Biochemist: The target is transcription factor E from a Candidatus Woesearchaeota archaeon.

Target sequence: MTKKTSKRNRKVRRVKTGIQRLSSKLTQSIVSQSIGEEAMPVVEYLKGKRDISEFQIAKKIRAEVGFVRKMLYALQNHNLVTYFRKKDREKGWYISYWTFNQKGVPELALSIKRNRLQMLKERLKNEQKHEGLFYICPQFCSRMEFEKATEVDFRCPECGKPLQHQDNGKTIERIKENIMEMEQEKAVA

Starting minibinder: MSEEEKKIFEEILAILRKHGITSLADFARQYRSPKKFTEEEKELFYKQYIENGDYSFIMDVIEEASK

Folding the sequences together gives this model.
């Protein structure tokens, strides 16, 4: 049974198509999370288009060119657009033409996931270093390990209330669960 | 996360979104402020943060609220 070659090629094409549909929802989420919802009109107009000037974008979405430029530069910083500049031979200046980089979306999603995973691992190390020895303000102003709590005589430096002992066993378990879930996610990779 | 924990998660998330809270520092400021949270809401937060000792739980809710 040798169905791997033809099926793998068709599966790659299906994955690309499925990634495009998933990319629409993922694109909205990633752009809103990374830049803000105000960038979405620019992204939606660029969808399915190539080499669009910032002036045309501004006209079509009825926005100021300065705002459009700000959004395009933010998108570029996240590798979500590409551009080229072409000299207008009649006027002698360069015009920038923009294209949405759909392949940048999963790359940015992976970067965000990697950064969150790194942050969780750092939190876990800190919790395990001080296992069982945390103190928290009942007004949520501060949380510290035992050594620091002795330096403030077990009183919150912000509100003055007595710090309460917090066993961090459940906190450690939650962080481990979050890490495990994220490491087992493979759909976006 | 158990079904009970999921319900508490969504309840706290709704409260944080109602007040526009997207950071732990802002949560602490509003928790200290008079009349920002009802006594029932304060009791829910205290139970989850202090009594249960699951500090990561509420950090997870705040992170979700920031999205």
């Amino acid at each position: 049974m040798t169905k791997k070659t033809s099926k793998r090629n068709r599966k790659v094409r299906r994955v690309k198509t499925g990634i495009q549909r998933l990319s629409s929802k993922l694109t909205q989420s990633i752009v809103s999370q990374s830049i803000g919802e105000e960038a979405m009109p620019v992204v939606e107009y660029l969808k399915g288009k190539r080499d669009i000037s910032e002036f045309q974008i501004a006209k079509k979405i009825r926005a100021e060119v300065g705002f459009v430029r700000k959004m395009l530069y933010a998108l570029q910083n996240h590798n979500l657009v590409t551009y080229f500049r072409k000299k207008d031979r009649e006027k002698g200046w360069y015009i920038s033409y923009w294209t949405f980089n759909q392949k940048g979306v999963p790359e940015l999603a992976l970067s965000i996931k990697r950064n969150r995973l790194q942050m969780l691992k750092e939190r876990l190390k800190n919790e395990q270093k001080h296992e069982g020895l945390f103190y928290i303000c009942p007004q949520f102003c501060s949380r510290m390990e035992f050594e620091k709590a002795t330096e403030v005589d077990f009183r919150c430096p912000e509100c003055g209330k007595p710090l309460q002992h917090q066993d961090n066993g459940k906190t450690i378990e939650r962080i481990k669960e979050n890490i495990m879930e994220m490491e087992q996610e493979k759909a976006v990779a | 996360m158990s079904e009970e924990e999921k319900k508490i998660f969504e309840e706290i998330l709704a409260i944080l979104r109602k007040h526009g809270i997207t950071s732990l520092a802002d949560f602490a400021r509003q928790y200290r402020s008079p009349k920002k949270f009802t006594e029932e809401e304060k009791e829910l937060f205290y139970k989850q943060y202090i009594e249960n000792g699951d500090y990561s739980f509420i950090m997870d809710v705040i992170e979700e609220a920031s999205k």

Structural biologist: Every structure and outcome here is computed, so better and worse describe predictions rather than measured affinities.

Biochemist: The first edit is R to L at binder position 32, where the second helix meets target Q139 and C141. Which way does predicted affinity move?

Structural biologist: Sharply downward, with no reliable bound arrangement. Arginine's reach or charge may matter beside that target loop. The starting design remains the current lead.

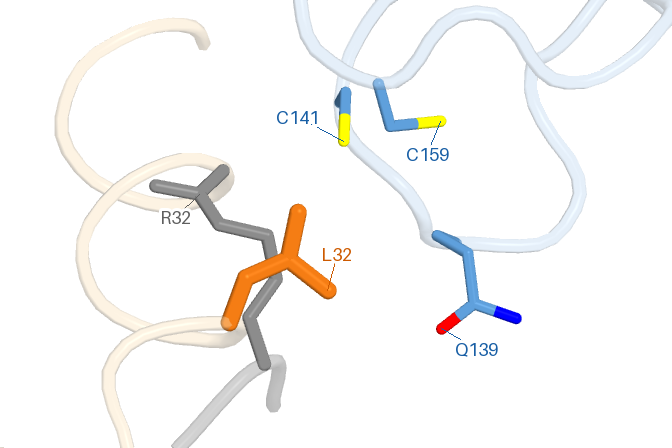
R to L at position 32 near target Q139 and C141, with the old side chain gray, the new one orange and target residues blue. These views use one predicted model apiece and draw its polar contacts as dashes; the text counts only contacts that most of the models share.

Biochemist: Binder D54, in a loop, lies against target K170 and forms a salt bridge with R174. Would D to S at position 54 disrupt binding?

Structural biologist: Yes, severely, in the prediction, and no convincing complex forms. Neutral serine probably cannot replace a carboxylate between these positive side chains.

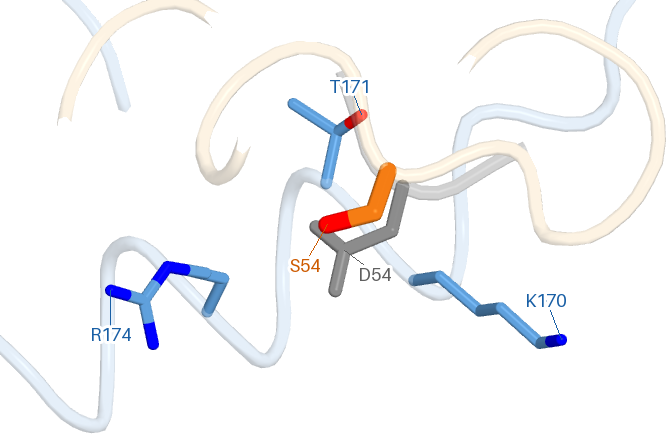
D to S at position 54, with target K170, T171 and R174.

Biochemist: Next come N to T at position 52, D to H at 54 and D to N at 60. N52 grazes target K170, D54 pairs with R174, and D60 pairs with R116 and hydrogen-bonds to N178. Do these reduce the binder's hold?

Structural biologist: Yes, the predicted hold is greatly reduced, and the placement is uncertain. Removing acids that face arginines is a plausible cause, though the edits cannot be separated.

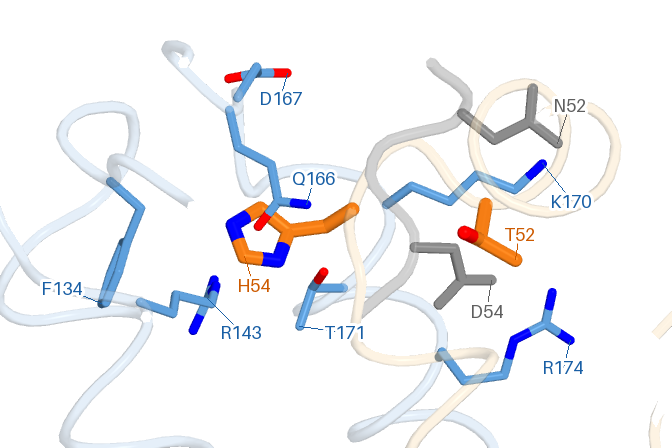
N to T at position 52 and D to H at 54, overlaid on the earlier pose near target K170 and R174.

Biochemist: Binder A28 rests against target F140. Tell me plainly whether A to V at position 28 helps or harms.

Structural biologist: Neither, really, as modelled. Valine keeps F140 and reaches C141, while binder E5 ends up near the like-charged target E177. The added bulk seems tolerated without benefit, and alanine stays.

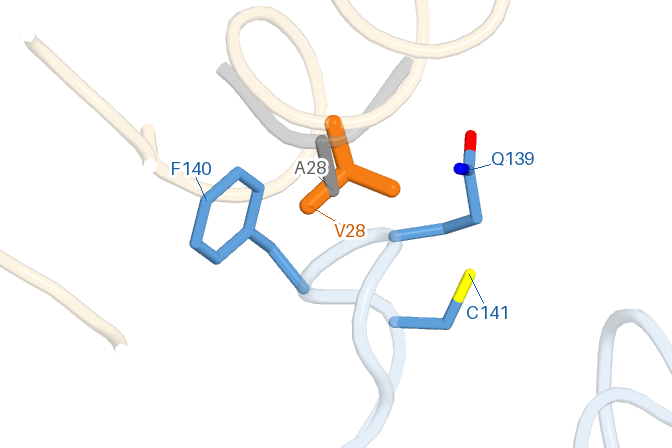
A to V at position 28, with target Q139, F140 and C141.

Biochemist: Is I to V at position 50 harmful or helpful? That isoleucine, in the binder's third helix, touches target I136 and F140.

Structural biologist: Helpful, the prediction says, and this becomes the current lead. Valine keeps I136 and meets P138 instead of F140, and binder R32 gains a salt bridge with target E158. A shorter nonpolar group may let the binder settle more comfortably.

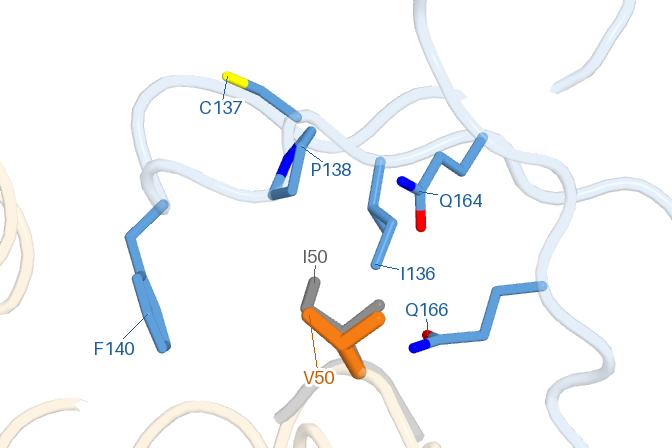
I to V at position 50, with target I136, P138 and F140.

Biochemist: Weaker or stronger with V to T at position 50, replacing the valine against target I136 and P138?

Structural biologist: Much weaker by prediction, with no dependable docking. Threonine has nearly the same shape, so the likely cost is putting a hydroxyl against nonpolar neighbors.

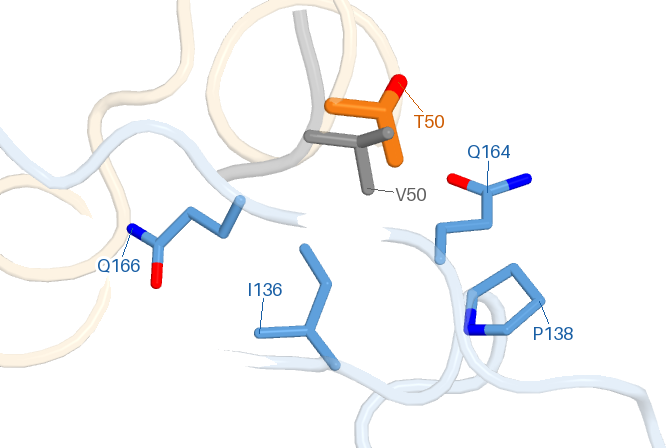
V to T at position 50, with target I136 and P138.

Biochemist: And V to P at position 50, at that same contact with I136 and P138? Where does affinity go?

Structural biologist: Predicted affinity falls steeply, and the binder finds no clear placement. Proline lacks a backbone NH and may distort the helix. Valine stays.

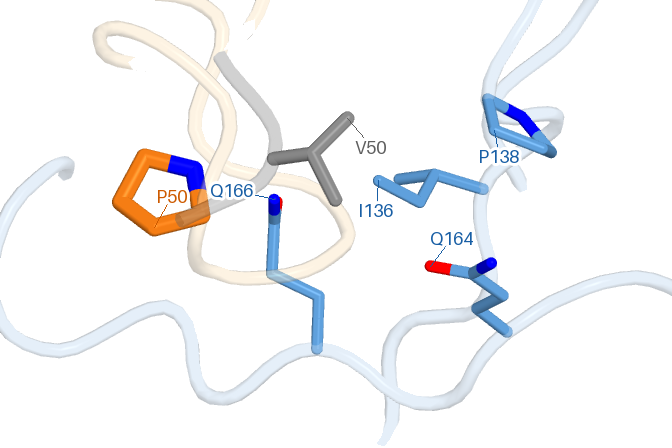
V to P at position 50, overlaid on the earlier pose near target I136 and P138.

Biochemist: Take E to W at position 5, Y to Q at 55 and E to L at 63. E5 pairs with target K170 and R174, Y55 contacts R143 and T171, and E63 pairs with R116. Would these disrupt binding?

Structural biologist: Yes, predicted binding is badly disrupted, leaving no trustworthy complex. Losing the acids, losing the aromatic ring, or both could be responsible.

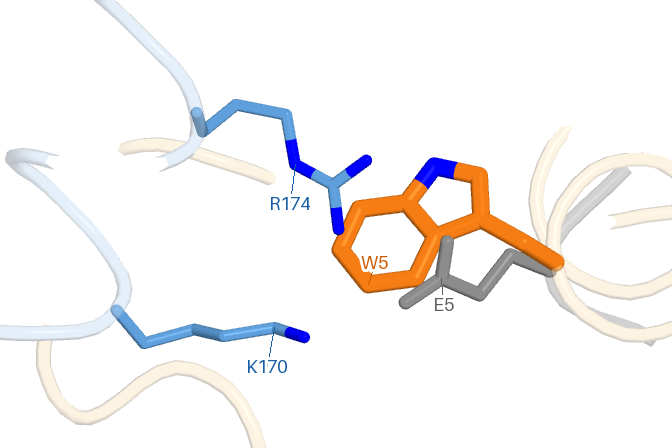
E to W at position 5, overlaid on the earlier pose near target K170 and R174.

Biochemist: F57, in the binder's fourth helix, only brushes target R174. Does F to N at position 57 loosen the hold?

Structural biologist: Yes, the modelled hold is reduced. Asparagine still brushes R174, but contacts shift elsewhere. Binder M1, V50 and Y55 newly touch target R174, F140 and I136, respectively. Meanwhile R32 loses its bridge to E158, Y49 leaves I136, and Y55 no longer packs against T171. The phenylalanine may support the binder's own shape, and it stays.

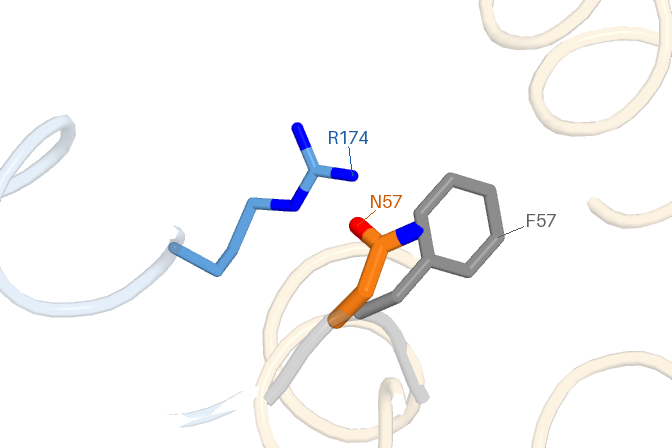
F to N at position 57, with target R174.

Biochemist: Binder S56 sits against target T171 and R174. Does S to A at position 56 help or harm?

Structural biologist: It helps predicted binding, giving us a new current lead. Alanine touches the same residues, so the contacts don't explain the gain. It may stabilize the helix, or spare the cost of burying a hydroxyl.

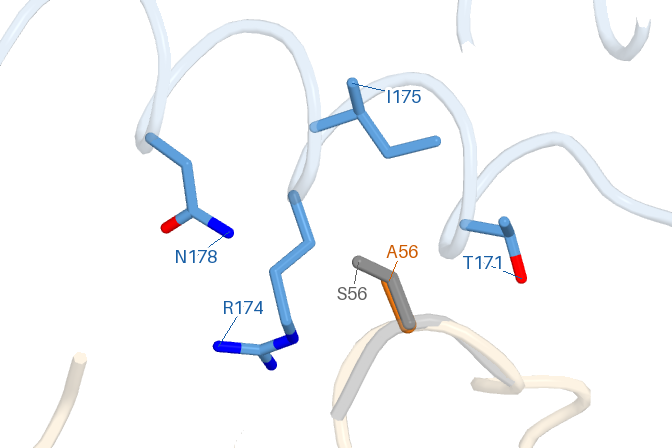
S to A at position 56, with target T171 and R174.

Biochemist: Now E to P at position 5, F to H at 45 and F to M at 57. E5 bridges to target K170 and R174, F45 touches F140, and F57 now leans on R174. Harmful or helpful?

Structural biologist: Very harmful, apparently, since no credible complex is predicted. The edits remove a charge, put proline in a helix and replace nonpolar rings, and any of that could contribute.

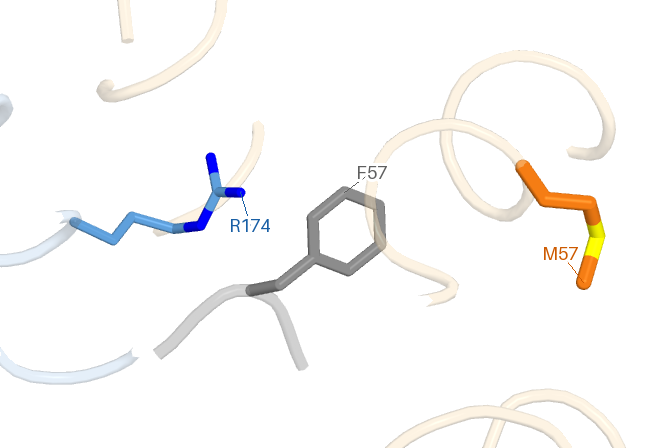
F to M at position 57, overlaid on the earlier pose near target R174.

Biochemist: Weaker or stronger with N to E at position 52, where the asparagine skims target K170?

Structural biologist: Neither, as computed. Glutamate forms a salt bridge with K170, but that may barely repay the water it displaces. The current lead keeps asparagine.

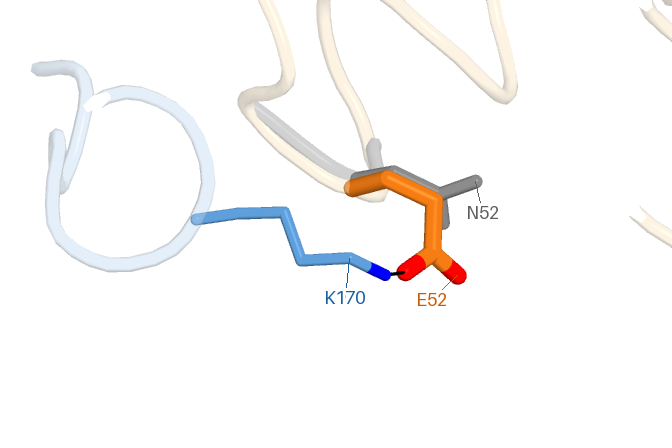
N to E at position 52, with target K170.

Biochemist: Consider I to M at position 12, A to S at 28 and Y to W at 55. I12 has no lasting target contact, A28 touches F140, and Y55 lies against R143 and T171, its backbone hydrogen-bonded to the latter. Which way does affinity move?

Structural biologist: Upward in the prediction, and all three edits enter the current lead. S28 keeps F140 and hydrogen-bonds to the backbone of target Q139, F140 and C141. W55 keeps tyrosine's contacts and extends to R123 and E127. Binder D60 regains its bridge to R116, and E63 gains one to R123. M12 still makes no steady contact. A hydroxyl matched to the loop and a broader ring both look useful, but neither is tested alone.

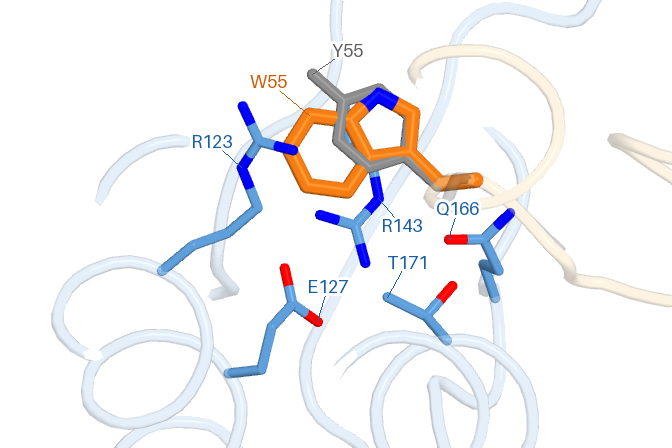
Y to W at position 55, with target R123, E127, R143 and T171.

Biochemist: Would R to E at position 32, Y to F at 49 and G to S at 53 disrupt binding? R32 touches target Q139 and C141, and Y49 touches I136 and F140. Backbone hydrogen bonds link Y49 to Q166 and G53 to T171.

Structural biologist: Yes, predicted binding suffers. F49 preserves tyrosine's contacts, but E32 retains only Q139, and S53 touches Q166 without the bond to T171. Binder W55 also loses target R123 and E127, and I58 loses F140. The charge reversal or the loss of glycine's flexibility might shift the binder, though I can't apportion blame.

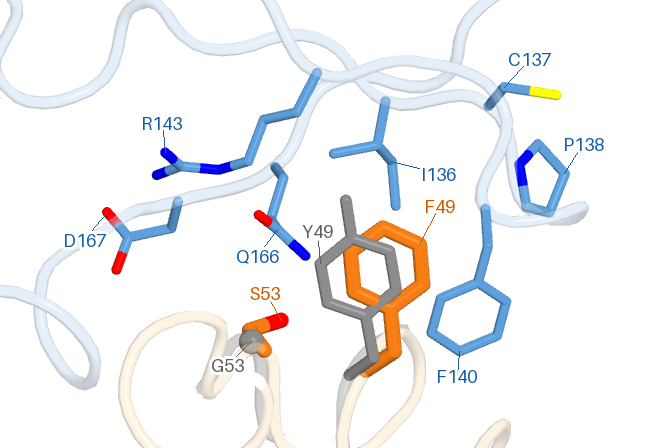
Y to F at position 49 and G to S at 53, with target I136, F140 and Q166.

Biochemist: What of S to I at position 28, Y to F at 31 and F to Y at 57? S28 bonds to the target backbone from Q139 to C141, Y31 contacts Q139 and F140, and F57 contacts R174. Is the hold reduced?

Structural biologist: Yes, drastically, in the model, with no settled binding position. Isoleucine cannot make serine's side-chain hydrogen bonds and may crowd the loop. But valine is tolerated there in an earlier design, so the other edits may matter too.

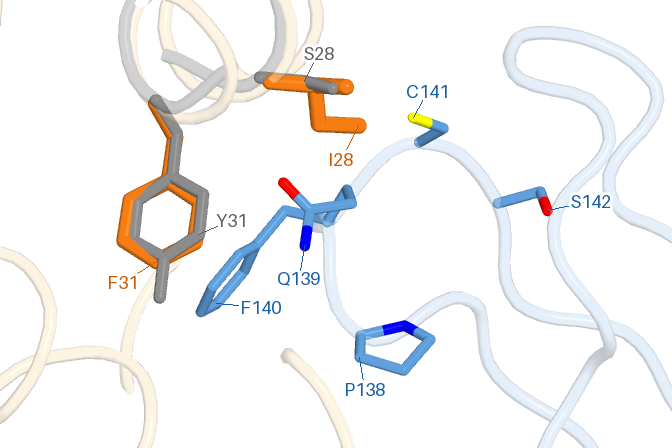
S to I at position 28 and Y to F at 31, overlaid on the earlier pose near target Q139, F140 and C141.

Biochemist: Binder F45 sits against target F140. Plainly, does F to L at position 45 help or harm?

Structural biologist: It harms predicted binding. Leucine scarcely reaches F140, binder I58 loses that residue too, and W55 loses target E127. The larger ring probably completes the pocket around F140, so it stays.

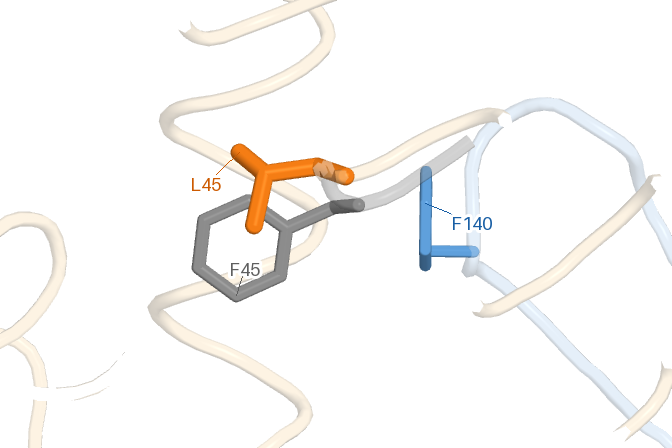
F to L at position 45, with target F140.

Biochemist: Is R to L at position 32 harmful or helpful in the current lead, where arginine still contacts target Q139 and C141?

Structural biologist: Harmful, apparently, though the predicted loss is smaller than in the starting design. Leucine keeps arginine's contacts, but binder S28 loses its bonds to Q139 and C141, and W55 loses target R123. Arginine may help position the binder against the loop, with the improved interface cushioning its removal.

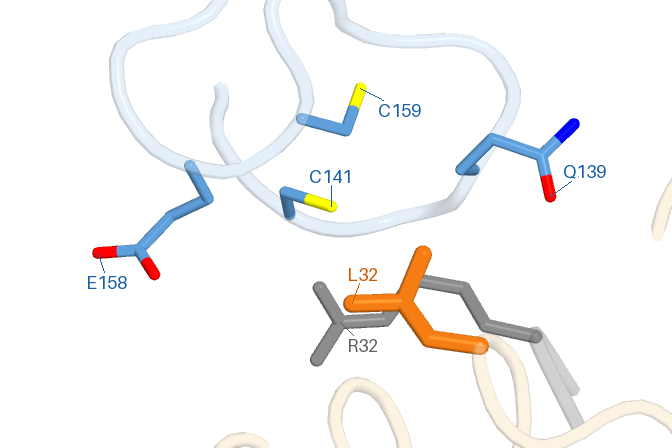
R to L at position 32, with target Q139, C141 and E158.

Biochemist: Which design is best overall?

Structural biologist: The current lead, with M12, S28, V50, W55 and A56. It is predicted to bind far better than the start, with a confidently modelled interface.

Final sequence: MSEEEKKIFEEMLAILRKHGITSLADFSRQYRSPKKFTEEEKELFYKQYVENGDWAFIMDVIEEASK

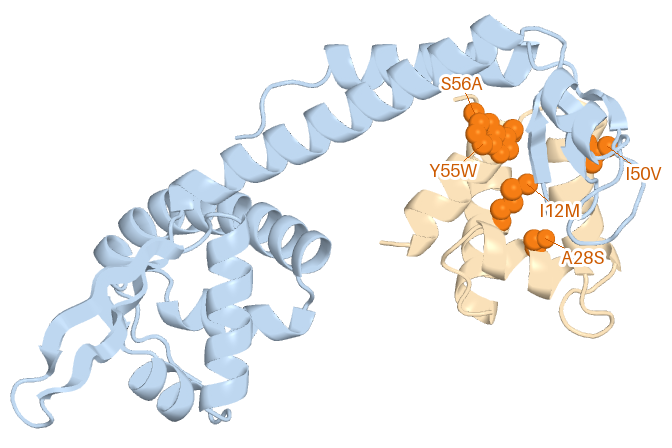
The final complex, with the target pale blue, the binder pale orange and side chains that differ from the start as orange spheres.

Biochemist: What does this target want from a binder?

Structural biologist: The predictions favor enclosing target F140 with aromatic and nonpolar side chains, here binder F27, Y31, F45, Y49 and I58. Beside them, they favor arginine at 32 and compact, nonpolar valine at 50, against target P138.

They also favor acids facing the target's positive residues: binder E5 and D54 toward K170 and R174, and D60 and E63 toward R116, with E63 reaching R123. Only D54 among these is tested alone. Alanine suits position 56, against target T171 and R174, and phenylalanine suits 57. Serine at 28 for the target loop's backbone, tryptophan at 55 across R123, E127 and R143, and glycine at 53 are supported only by grouped edits.

The predictions argue against removing the charge at 32 or 54, putting threonine or proline at 50, and shrinking the rings at 45 or 57. An extra contact, as with valine at 28 or glutamate at 52, need not improve predicted binding.